User: The target is bacterial D,D-heptose 1,7-bisphosphate phosphatase.

Target sequence: MHCFFHSEDCQAAGSGEDNSSMIICSGRPAAAFTSFVFLDRDGILNVDRSDHVKHWSEFQFYPDALEALRMLRRRKIEVILVSNQSALNRGLTQWNDFLDIHRNMLQRIRAEGGDVLAAFYCPHRPDEACDCRKPRPGMLRAAADLYGVPLHAVAMMGDKFTDLEAARAAGCLPVWIRRPGTEAAAEPPLESAPNIAVYGSLAEAVEALFTLTL

Starting binder: RRIRRKAKSVKILLGVRKNKDGKIEWILILVFDDGDVIELDQEELKKLKSIILKKEDEEVIIDFKKEDGKIIAEANKDNPPENLEEVTIEF

This is the structural model for those sequences.
Amino acid sequence: MHCFFHSEDCQAAGSGEDNSSMIICSGRPAAAFTSFVFLDRDGILNVDRSDHVKHWSEFQFYPDALEALRMLRRRKIEVILVSNQSALNRGLTQWNDFLDIHRNMLQRIRAEGGDVLAAFYCPHRPDEACDCRKPRPGMLRAAADLYGVPLHAVAMMGDKFTDLEAARAAGCLPVWIRRPGTEAAAEPPLESAPNIAVYGSLAEAVEALFTLTL
Amino acid sequence: RRIRRKAKSVKILLGVRKNKDGKIEWILILVFDDGDVIELDQEELKKLKSIILKKEDEEVIIDFKKEDGKIIAEANKDNPPENLEEVTIEF
């Protein structure tokens, strides 16, 4: 083994079985009096790309996402990102470019008055055996282990069916964010529709769901 | 009504979930050092007056105020005491 997903802020961390390591980017403990929310990255914070976001120059925030992150920080809600990033194991995104995206994303979020407590990334292709790639709940469960997230009382906000299924498998509240021109532009799957909160933007979801402040 | 519990530490978390009627509600979750959990559903949260964290002479009091359909939590100190002795939940 030659290349290794490692830096001061992002480390490979696995279940210890197989080659199912996820990437955990963290740097501080959660606040003692807090709330949590899980967010997808692509399609929620930034415009999704069918050819993947491979370099920082390809990353474009939704304006409502930056506003929502400001609102979340003001309300003392800890944000945890949960994102499939198969471009890594497909060889389309090199480790240093991945880190560049992550670090620039956080720098911009913080400059705009938001924050992110941690990010959990799955580097695996769909054909690889792992526990972390959504719709599997492994990244959500790892966050519970690391931060004590009460999975039964936390929203997972996403724009893809796999986000909803990961949330359901982990016992989280699935939240669907409509995004034009994506899977989320369609209605959520019929089987899941009665059990899903649906919003037209991330900021709208935050306003609706986080009205109690600490 | 009052709930008292010995504990060395507590995390206080605000959450959202679906209730038995399929509606989204807030819950307040207290997680204690032994892993025990107290959950206050939205109806209990609306009645909640304070959470008191005690250690010897020191108290941290978190007051829950209801204003314009909002619940606002205000603590009299910025940090919980280390090595608590007791947590009191008052309605």
């Amino acid at each position: 083994m030659h290349c290794f997903f490692h830096s001061e802020d992002c480390q490979a961390a696995g279940s210890g079985e197989d080659n199912s390591s996820m990437i955990i980017c963290s740097g501080r403990p959660a606040a003692a009096f807090t709330s949590f929310v899980f967010l997808d990255r692509d399609g929620i914070l930034n415009v999704d790309r069918s050819d993947h976001v491979k370099h920082w120059s390809e990353f474009q925030f939704y304006p409502d996402a930056l506003e929502a992150l400001r609102m979340l920080r003001r309300r003392k809600i800890e944000v945890i990102l949960v994102s499939n990033q198969s471009a890594l194991n497909r060889g389309l995104t090199q480790w240093n470019d991945f880190l560049d995206i992550h670090r620039n994303m956080l720098q911009r979020i913080r400059a705009e008055g938001g924050d992110v407590l941690a990010a959990f990334y799955c580097p695996h292709r769909p054909d690889e055996a792992c526990d972390c790639r959504k719709p599997r709940p492994g990244m959500l469960r790892a966050a519970a282990d690391l931060y004590g997230v009460p999975l039964h009382a936390v929203a997972m906000m996403g724009d893809k069916f796999t986000d909803l299924e990961a949330a359901r498998a982990a016992g989280c509240l699935p939240v669907w964010i409509r995004r034009p021109g994506t899977e989320a532009a369609a209605e959520p799957p019929l089987e899941s529709a009665p059990n899903i909160a649906v919003y037209g933007s991330l900021a709208e979801a935050v306003e609706a769901l986080f009205t109690l402040t600490l | 009504r009052r709930i008292r519990r010995k504990a060395k530490s507590v995390k206080i978390l605000l959450g959202v979930r679906k209730n038995k009627d399929g509606k989204i509600e807030w819950i307040l979750i207290l997680v204690f050092d032994d892993g025990d959990v107290i959950e206050l559903d939205q109806e209990e949260l609306k009645k909640l007056k304070s959470i008191i964290l005690k250690k010897e002479d020191e108290e941290v009091i978190i007051d829950f105020k209801k204003e314009d359909g909002k619940i606002i939590a205000e603590a009299n100190k910025d940090n919980p005491p280390e090595n608590l002795e007791e947590v009191t939940i008052e309605f």

Advisor: Every structure and outcome here comes from computed predictions, not from measurement.

User: In the first trial, what happens to binding if we go with I12->F, L53->I and K70->L in the binder?

Advisor: It is predicted to weaken. F12 keeps the backbone hydrogen bonds to target A32 and T34 and still rests against target F33, while position 70 only grazes target T211 either way. I53, however, loses the contact L53 makes with that phenylalanine, which may explain the decline. The starting binder remains the parent sequence.

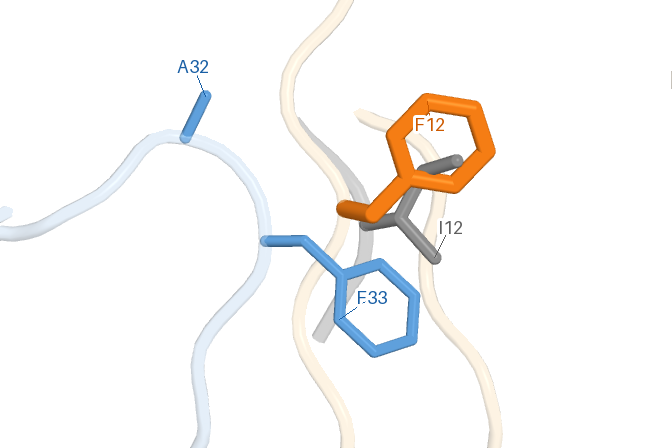
I12->F beside target A32 and F33, with the old side chain gray, the new one orange and target residues blue. The close-ups each come from a single predicted structure, whose polar contacts are dashed; the description keeps to bonds found in a majority of the models.

User: Explain how I27->G, L53->V and I62->A change binding to the target.

Advisor: They severely erode predicted binding, leaving no reliable pose. In the parent, I27 lies against target A153, and L53 and I62 against target F33. All three replacements shrink hydrophobic side chains, plausibly stripping support from both patches.

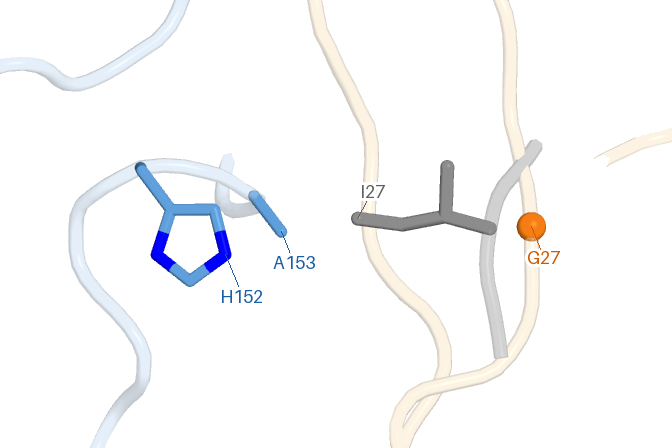
I27->G, overlaid on the parent's pose, with target H152 and A153.

User: What consequence do K11->Y, L14->Y and E39->Q have for binding?

Advisor: Predicted binding becomes much weaker, and the binder cannot be placed with confidence. K11 is peripheral, but L14 bonds through its backbone to target T34 and S35 and packs against target L212. Tyrosine may be too bulky there. E39->Q also removes the charge from the partner of target H152.

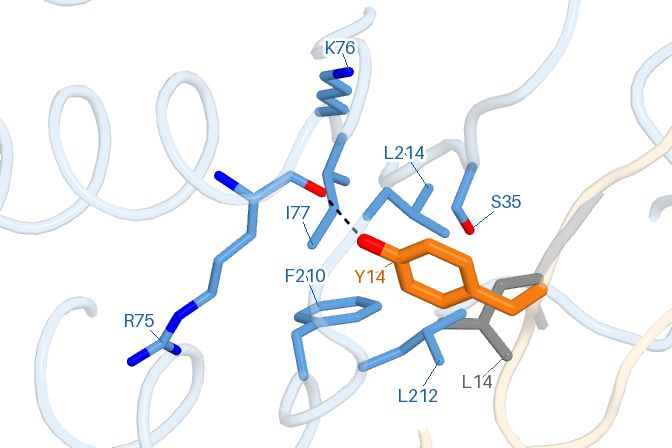
L14->Y with target S35, F210, L212 and L214.

User: Is this binder improved by I12->V, V16->S and A73->G?

Advisor: It appears not; modelled binding worsens greatly, with no dependable pose. The original residues all make backbone hydrogen bonds: I12 to target A32 and T34, V16 to target A153, and A73 to target T213. Serine and glycine favor strands less than the residues they replace, so those pairings may loosen.

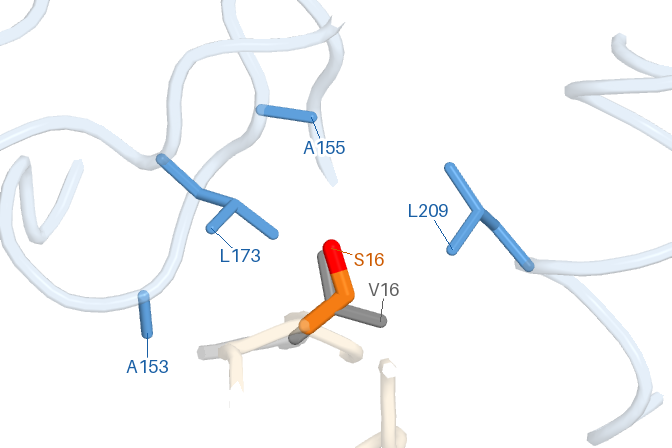
V16->S with target A153, A155, L173 and L209.

User: Can you tell me how binding shifts, if at all, with I24->T, I62->K and K70->R?

Advisor: The prediction shifts far downward, and the pose becomes uncertain. I24 normally meets target L173 and L209, and I62 meets target F33. Polar threonine and charged lysine probably suit these oily surfaces poorly. K70->R is a milder replacement at the rim.

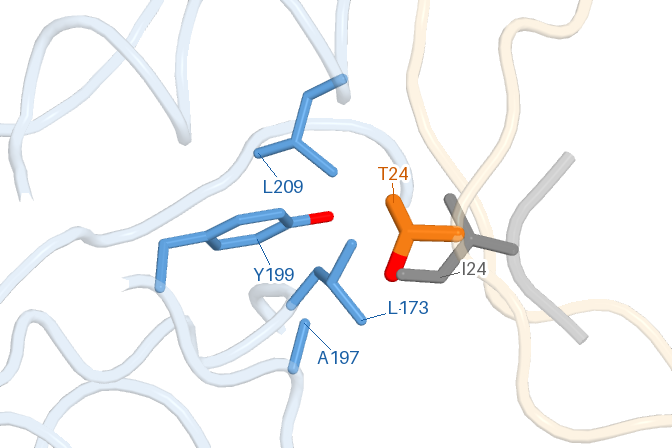
I24->T with target L173, A197, Y199 and L209.

User: What happens if we go with K18->E, I24->F and I72->V?

Advisor: Expected binding gets much weaker, and no convincing complex emerges. The parent's K18 touches target L173 and N195 and hydrogen-bonds to the latter's backbone, which glutamate's side chain could not do. F24 may crowd target L173 and L209, whereas I72 has little contact to lose.

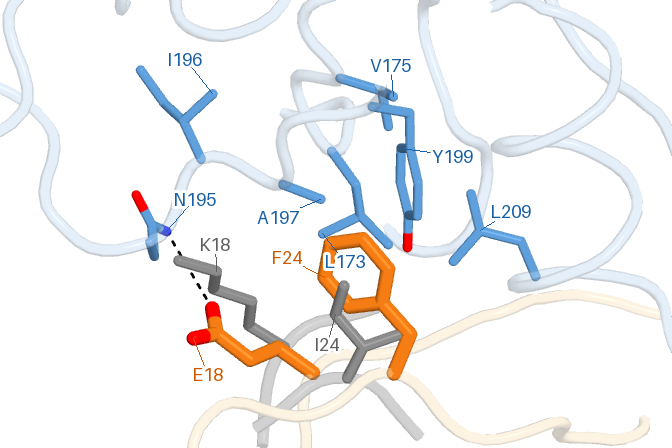
I24->F and K18->E with target L173, N195 and L209.

User: Briefly, how do G15->F, K18->A and W26->Y change binding?

Advisor: They sharply erode it in the prediction, leaving the placement unresolved. G15 sits just beside target A153, where a ring might not fit. The other replacements remove the lysine that reaches target N195 and shrink the ring lying on target T211 and L212. Their effects cannot be separated here.

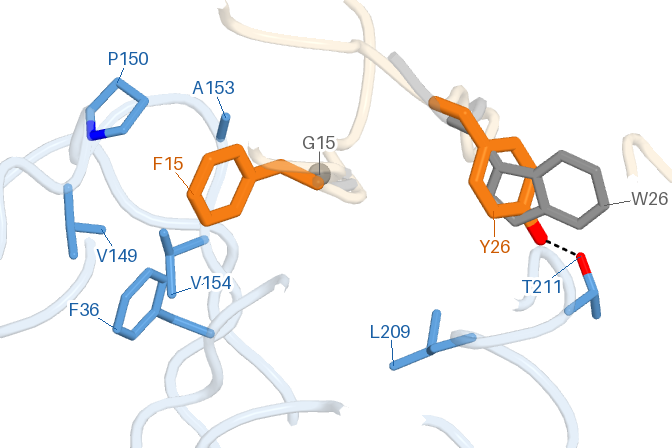
W26->Y and G15->F with target P150, A153, L209 and T211.

User: What consequence do I12->A, V16->F and E39->D have?

Advisor: Computed binding becomes far weaker, again without a trustworthy pose. A12 offers target F33 much less surface, F16 may disturb the backbone pairing with target A153, and the shorter D39 may fall short of target H152.

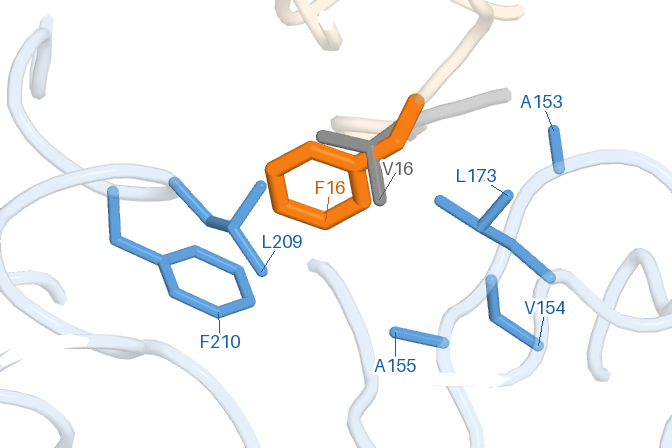
V16->F with target A153, V154, L173 and F210.

User: Is the binder improved by K11->Y, I27->V and P80->G?

Advisor: It appears not; predicted binding falls steeply and the pose is unreliable. K11 only brushes target A32 and Y147. V27 trims the side chain against target A153, while G80 swaps a rigid ring on target F33 for a flexible loop residue. Any of the three could contribute.

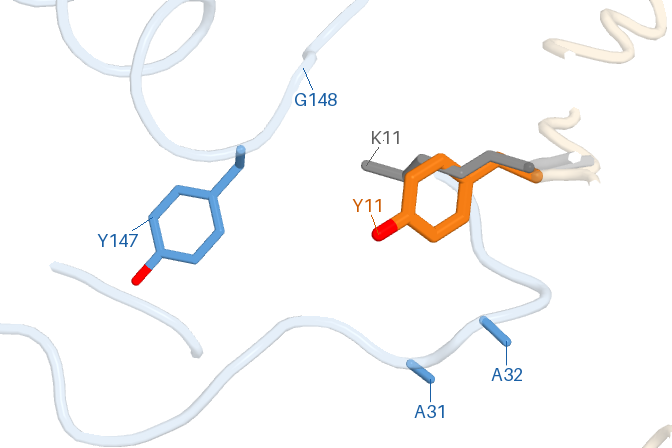
K11->Y with target A31, A32, Y147 and G148.

User: How does binding shift, if at all, with R17->Q, K18->N and I71->V?

Advisor: It doesn't shift appreciably in the prediction. Q17, like R17, only skims target H152, and V71 keeps the contact with target L212. N18 loses the hydrogen bond to target N195, and binder E39 no longer packs against target H152, suggesting that neither contact is essential. The starting binder is still the parent sequence.

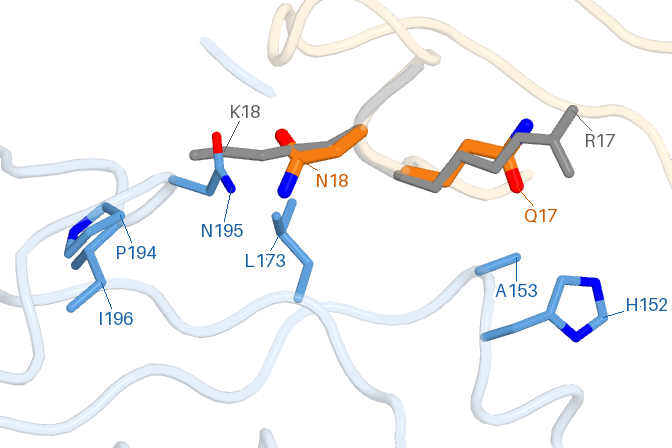
K18->N and R17->Q with target H152, A153, L173 and N195.

User: What happens to binding with I12->L, I24->F and A73->F?

Advisor: It is predicted to get much weaker, with no well-defined pose. L12 reshapes the side chain on target F33. The phenylalanines add bulk where I24 meets target L173 and L209 and where little A73 meets target L214, so crowding is plausible.

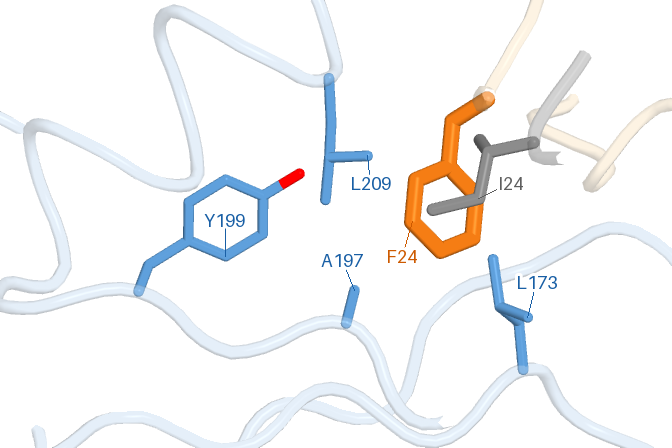
I24->F with target L173, A197, Y199 and L209.

User: Explain briefly how V16->P, I24->P and V31->Q change binding.

Advisor: They boost predicted binding. V16 pairs with the backbone of target A153; P16 instead pairs with target V154 and packs against it and target L173. P24 preserves the contacts with target L173 and L209, so compact rings seem to fit this hydrophobic patch. Q31, unlike valine, hydrogen-bonds to the backbone of target G148. Binder L14 and V60 also gain contacts with target L214 and F33, respectively. No replacement can be credited alone, and all three enter the parent sequence.

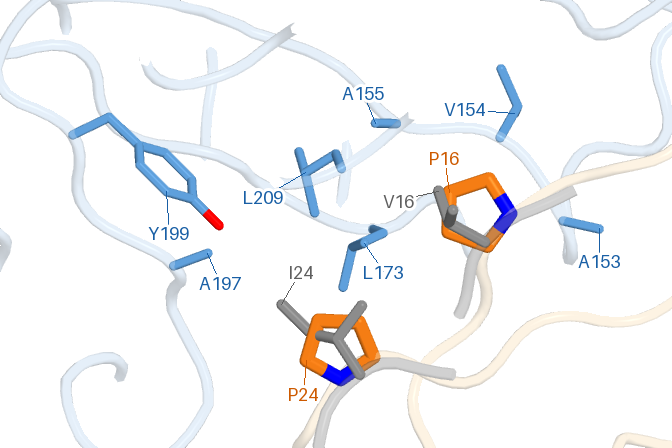
V16->P and I24->P with target A153, V154, L173 and L209.

User: What consequence do A75->L, D78->E and N79->D have?

Advisor: Modelled binding becomes stronger. L75 reaches target F33, which alanine does not. D79 turns a glancing contact into hydrogen bonds with the backbone of target A32 and F33, while E78 makes no lasting contact. Binder L14 and A73 now meet target F33 as binder L53 and V60 leave it, and I71 gains a backbone bond to target T213. The repacking and added bonds probably help, and this variant becomes the parent sequence.

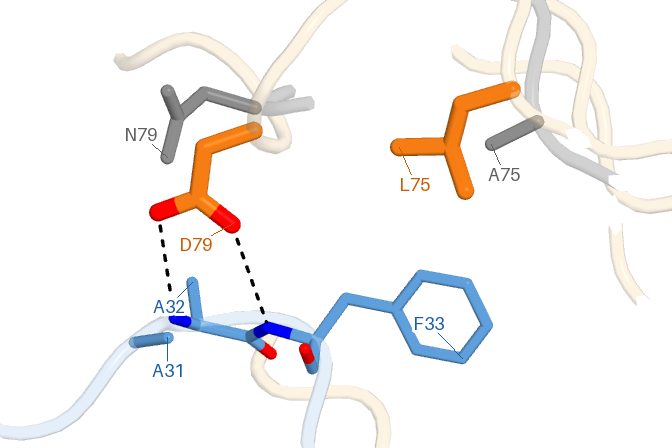
N79->D and A75->L with target A31, A32 and F33.

User: Is the binder improved by I12->M and L14->N?

Advisor: It appears not; predicted binding worsens greatly. M12 retains isoleucine's contacts. N14 keeps the backbone bonds and adds a hydrogen bond to target T34, but loses leucine's packing against target F33. A polar amide between target F33 and L212 is the likelier problem. Binder W26 and Q31 also lose their hydrogen bonds to target L209 and G148.

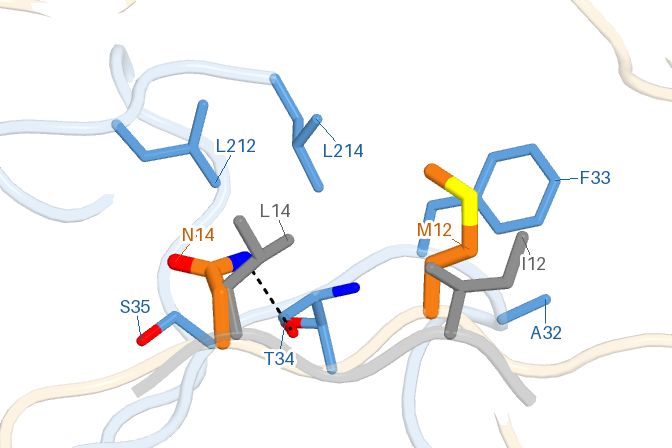
L14->N and I12->M with target F33, T34, S35 and L212.

User: Could you tell me how binding shifts with R5->K, L13->S and K18->A?

Advisor: It shifts downward in the prediction. Position 5 stays clear of the target, and A18 nearly lets go of target L173. L13 spans target F36 and P150, whereas S13 reaches only the proline. Binder L14 and P80 also leave target F33, and I71 loses its bond to target T213. The small, polar serine may unsettle the interface strand.

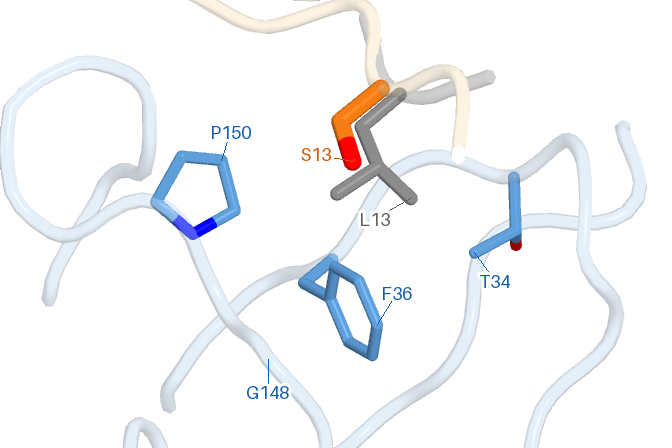
L13->S with target T34, F36, G148 and P150.

User: What happens if we go with P16->V and D79->F?

Advisor: Expected binding gets weaker. V16 bonds to the backbones of target A153 and V154 but loses proline's packing on the latter. F79 trades aspartate's hydrogen bonds to target A32 and F33 for nonpolar contact, and neighboring binder P80 loses touch with both. Either replacement could be responsible, and neither is kept.

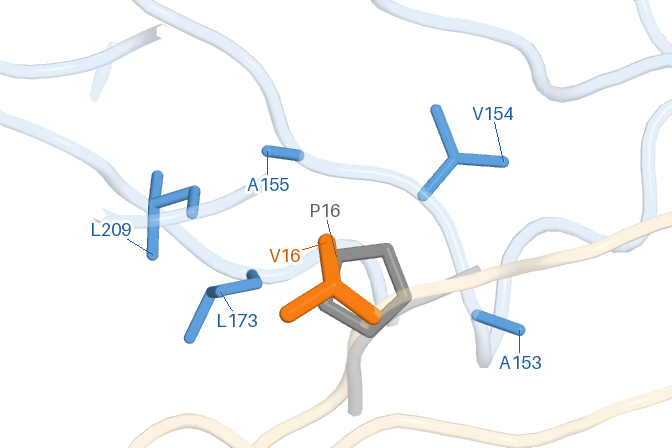
P16->V with target A153, V154, L173 and L209.

User: How do K18->A and W26->M change binding?

Advisor: They boost predicted binding, although the contacts only partly explain it. A18 hardly reaches target L173. W26 touches target L209, F210 and L212 and hydrogen-bonds to the first, while M26 keeps only target F210. However, binder P16 now also meets target F210, and I71 gains a backbone bond to target T211. Flexible methionine may let the binder settle closer. Both replacements are kept, so K18->A need not be what harms the earlier variants containing it.

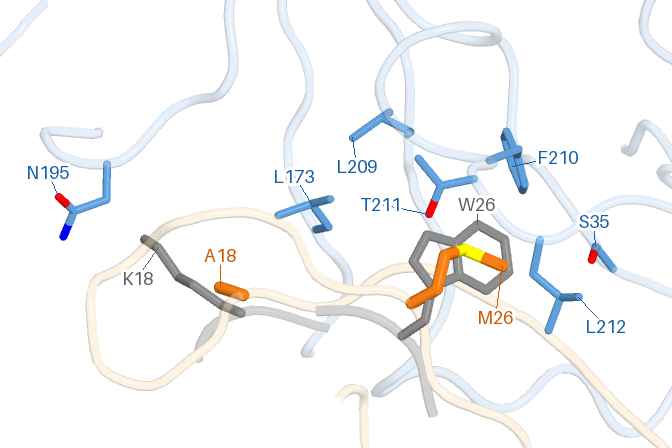
W26->M and K18->A with target L173, L209, F210 and L212.

User: Which design is best overall?

Advisor: The one just described, with a confidently modelled interface and far better predicted binding than the start. It carries V16->P, K18->A, I24->P, W26->M, V31->Q, A75->L, D78->E and N79->D.

Final binder: RRIRRKAKSVKILLGPRANKDGKPEMILILQFDDGDVIELDQEELKKLKSIILKKEDEEVIIDFKKEDGKIIAELNKEDPPENLEEVTIEF

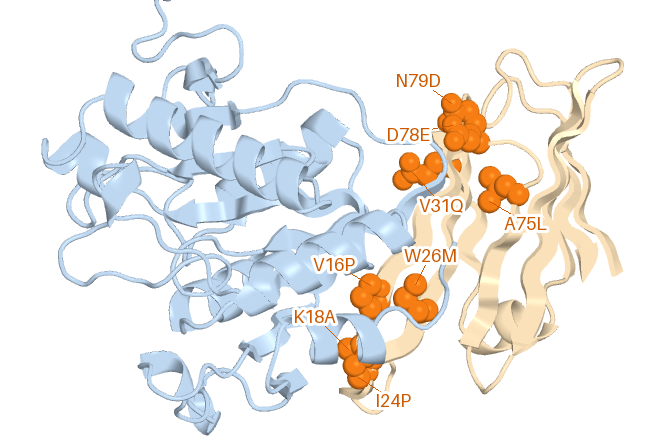
The whole final complex, with the target pale blue, the binder pale orange and side chains that differ from the start as orange spheres.

User: What does this target want from a binder?

Advisor: The predictions favor backbone pairing surrounded by well-fitted hydrophobic side chains. Binder I12 and L14 pair with target A32 and T34, P16 with target V154, and I71 and A73 with target T211 and T213.

Target F33 is best covered by aliphatic residues, here binder I12, L14, I62, A73 and L75, while binder L14, L45, F64 and I71 surround target L212. Prolines at binder positions 16 and 24 suit the patch around target L173, with M26 against target F210. Binder L13 and I29 cover target P150, and I27 covers target A153. Polar contacts are few: binder E39 bonds to target H152, and K70 forms a salt bridge with target E207. Binder position 18 tolerates a short side chain.

The predictions disfavor polar residues at binder positions 13, 14 and 62, aromatic bulk at 14, 15, 16, 24 and 73, and shrinking the side chains at 12, 27 and 62. Because every trial combines replacements, these preferences remain inferences.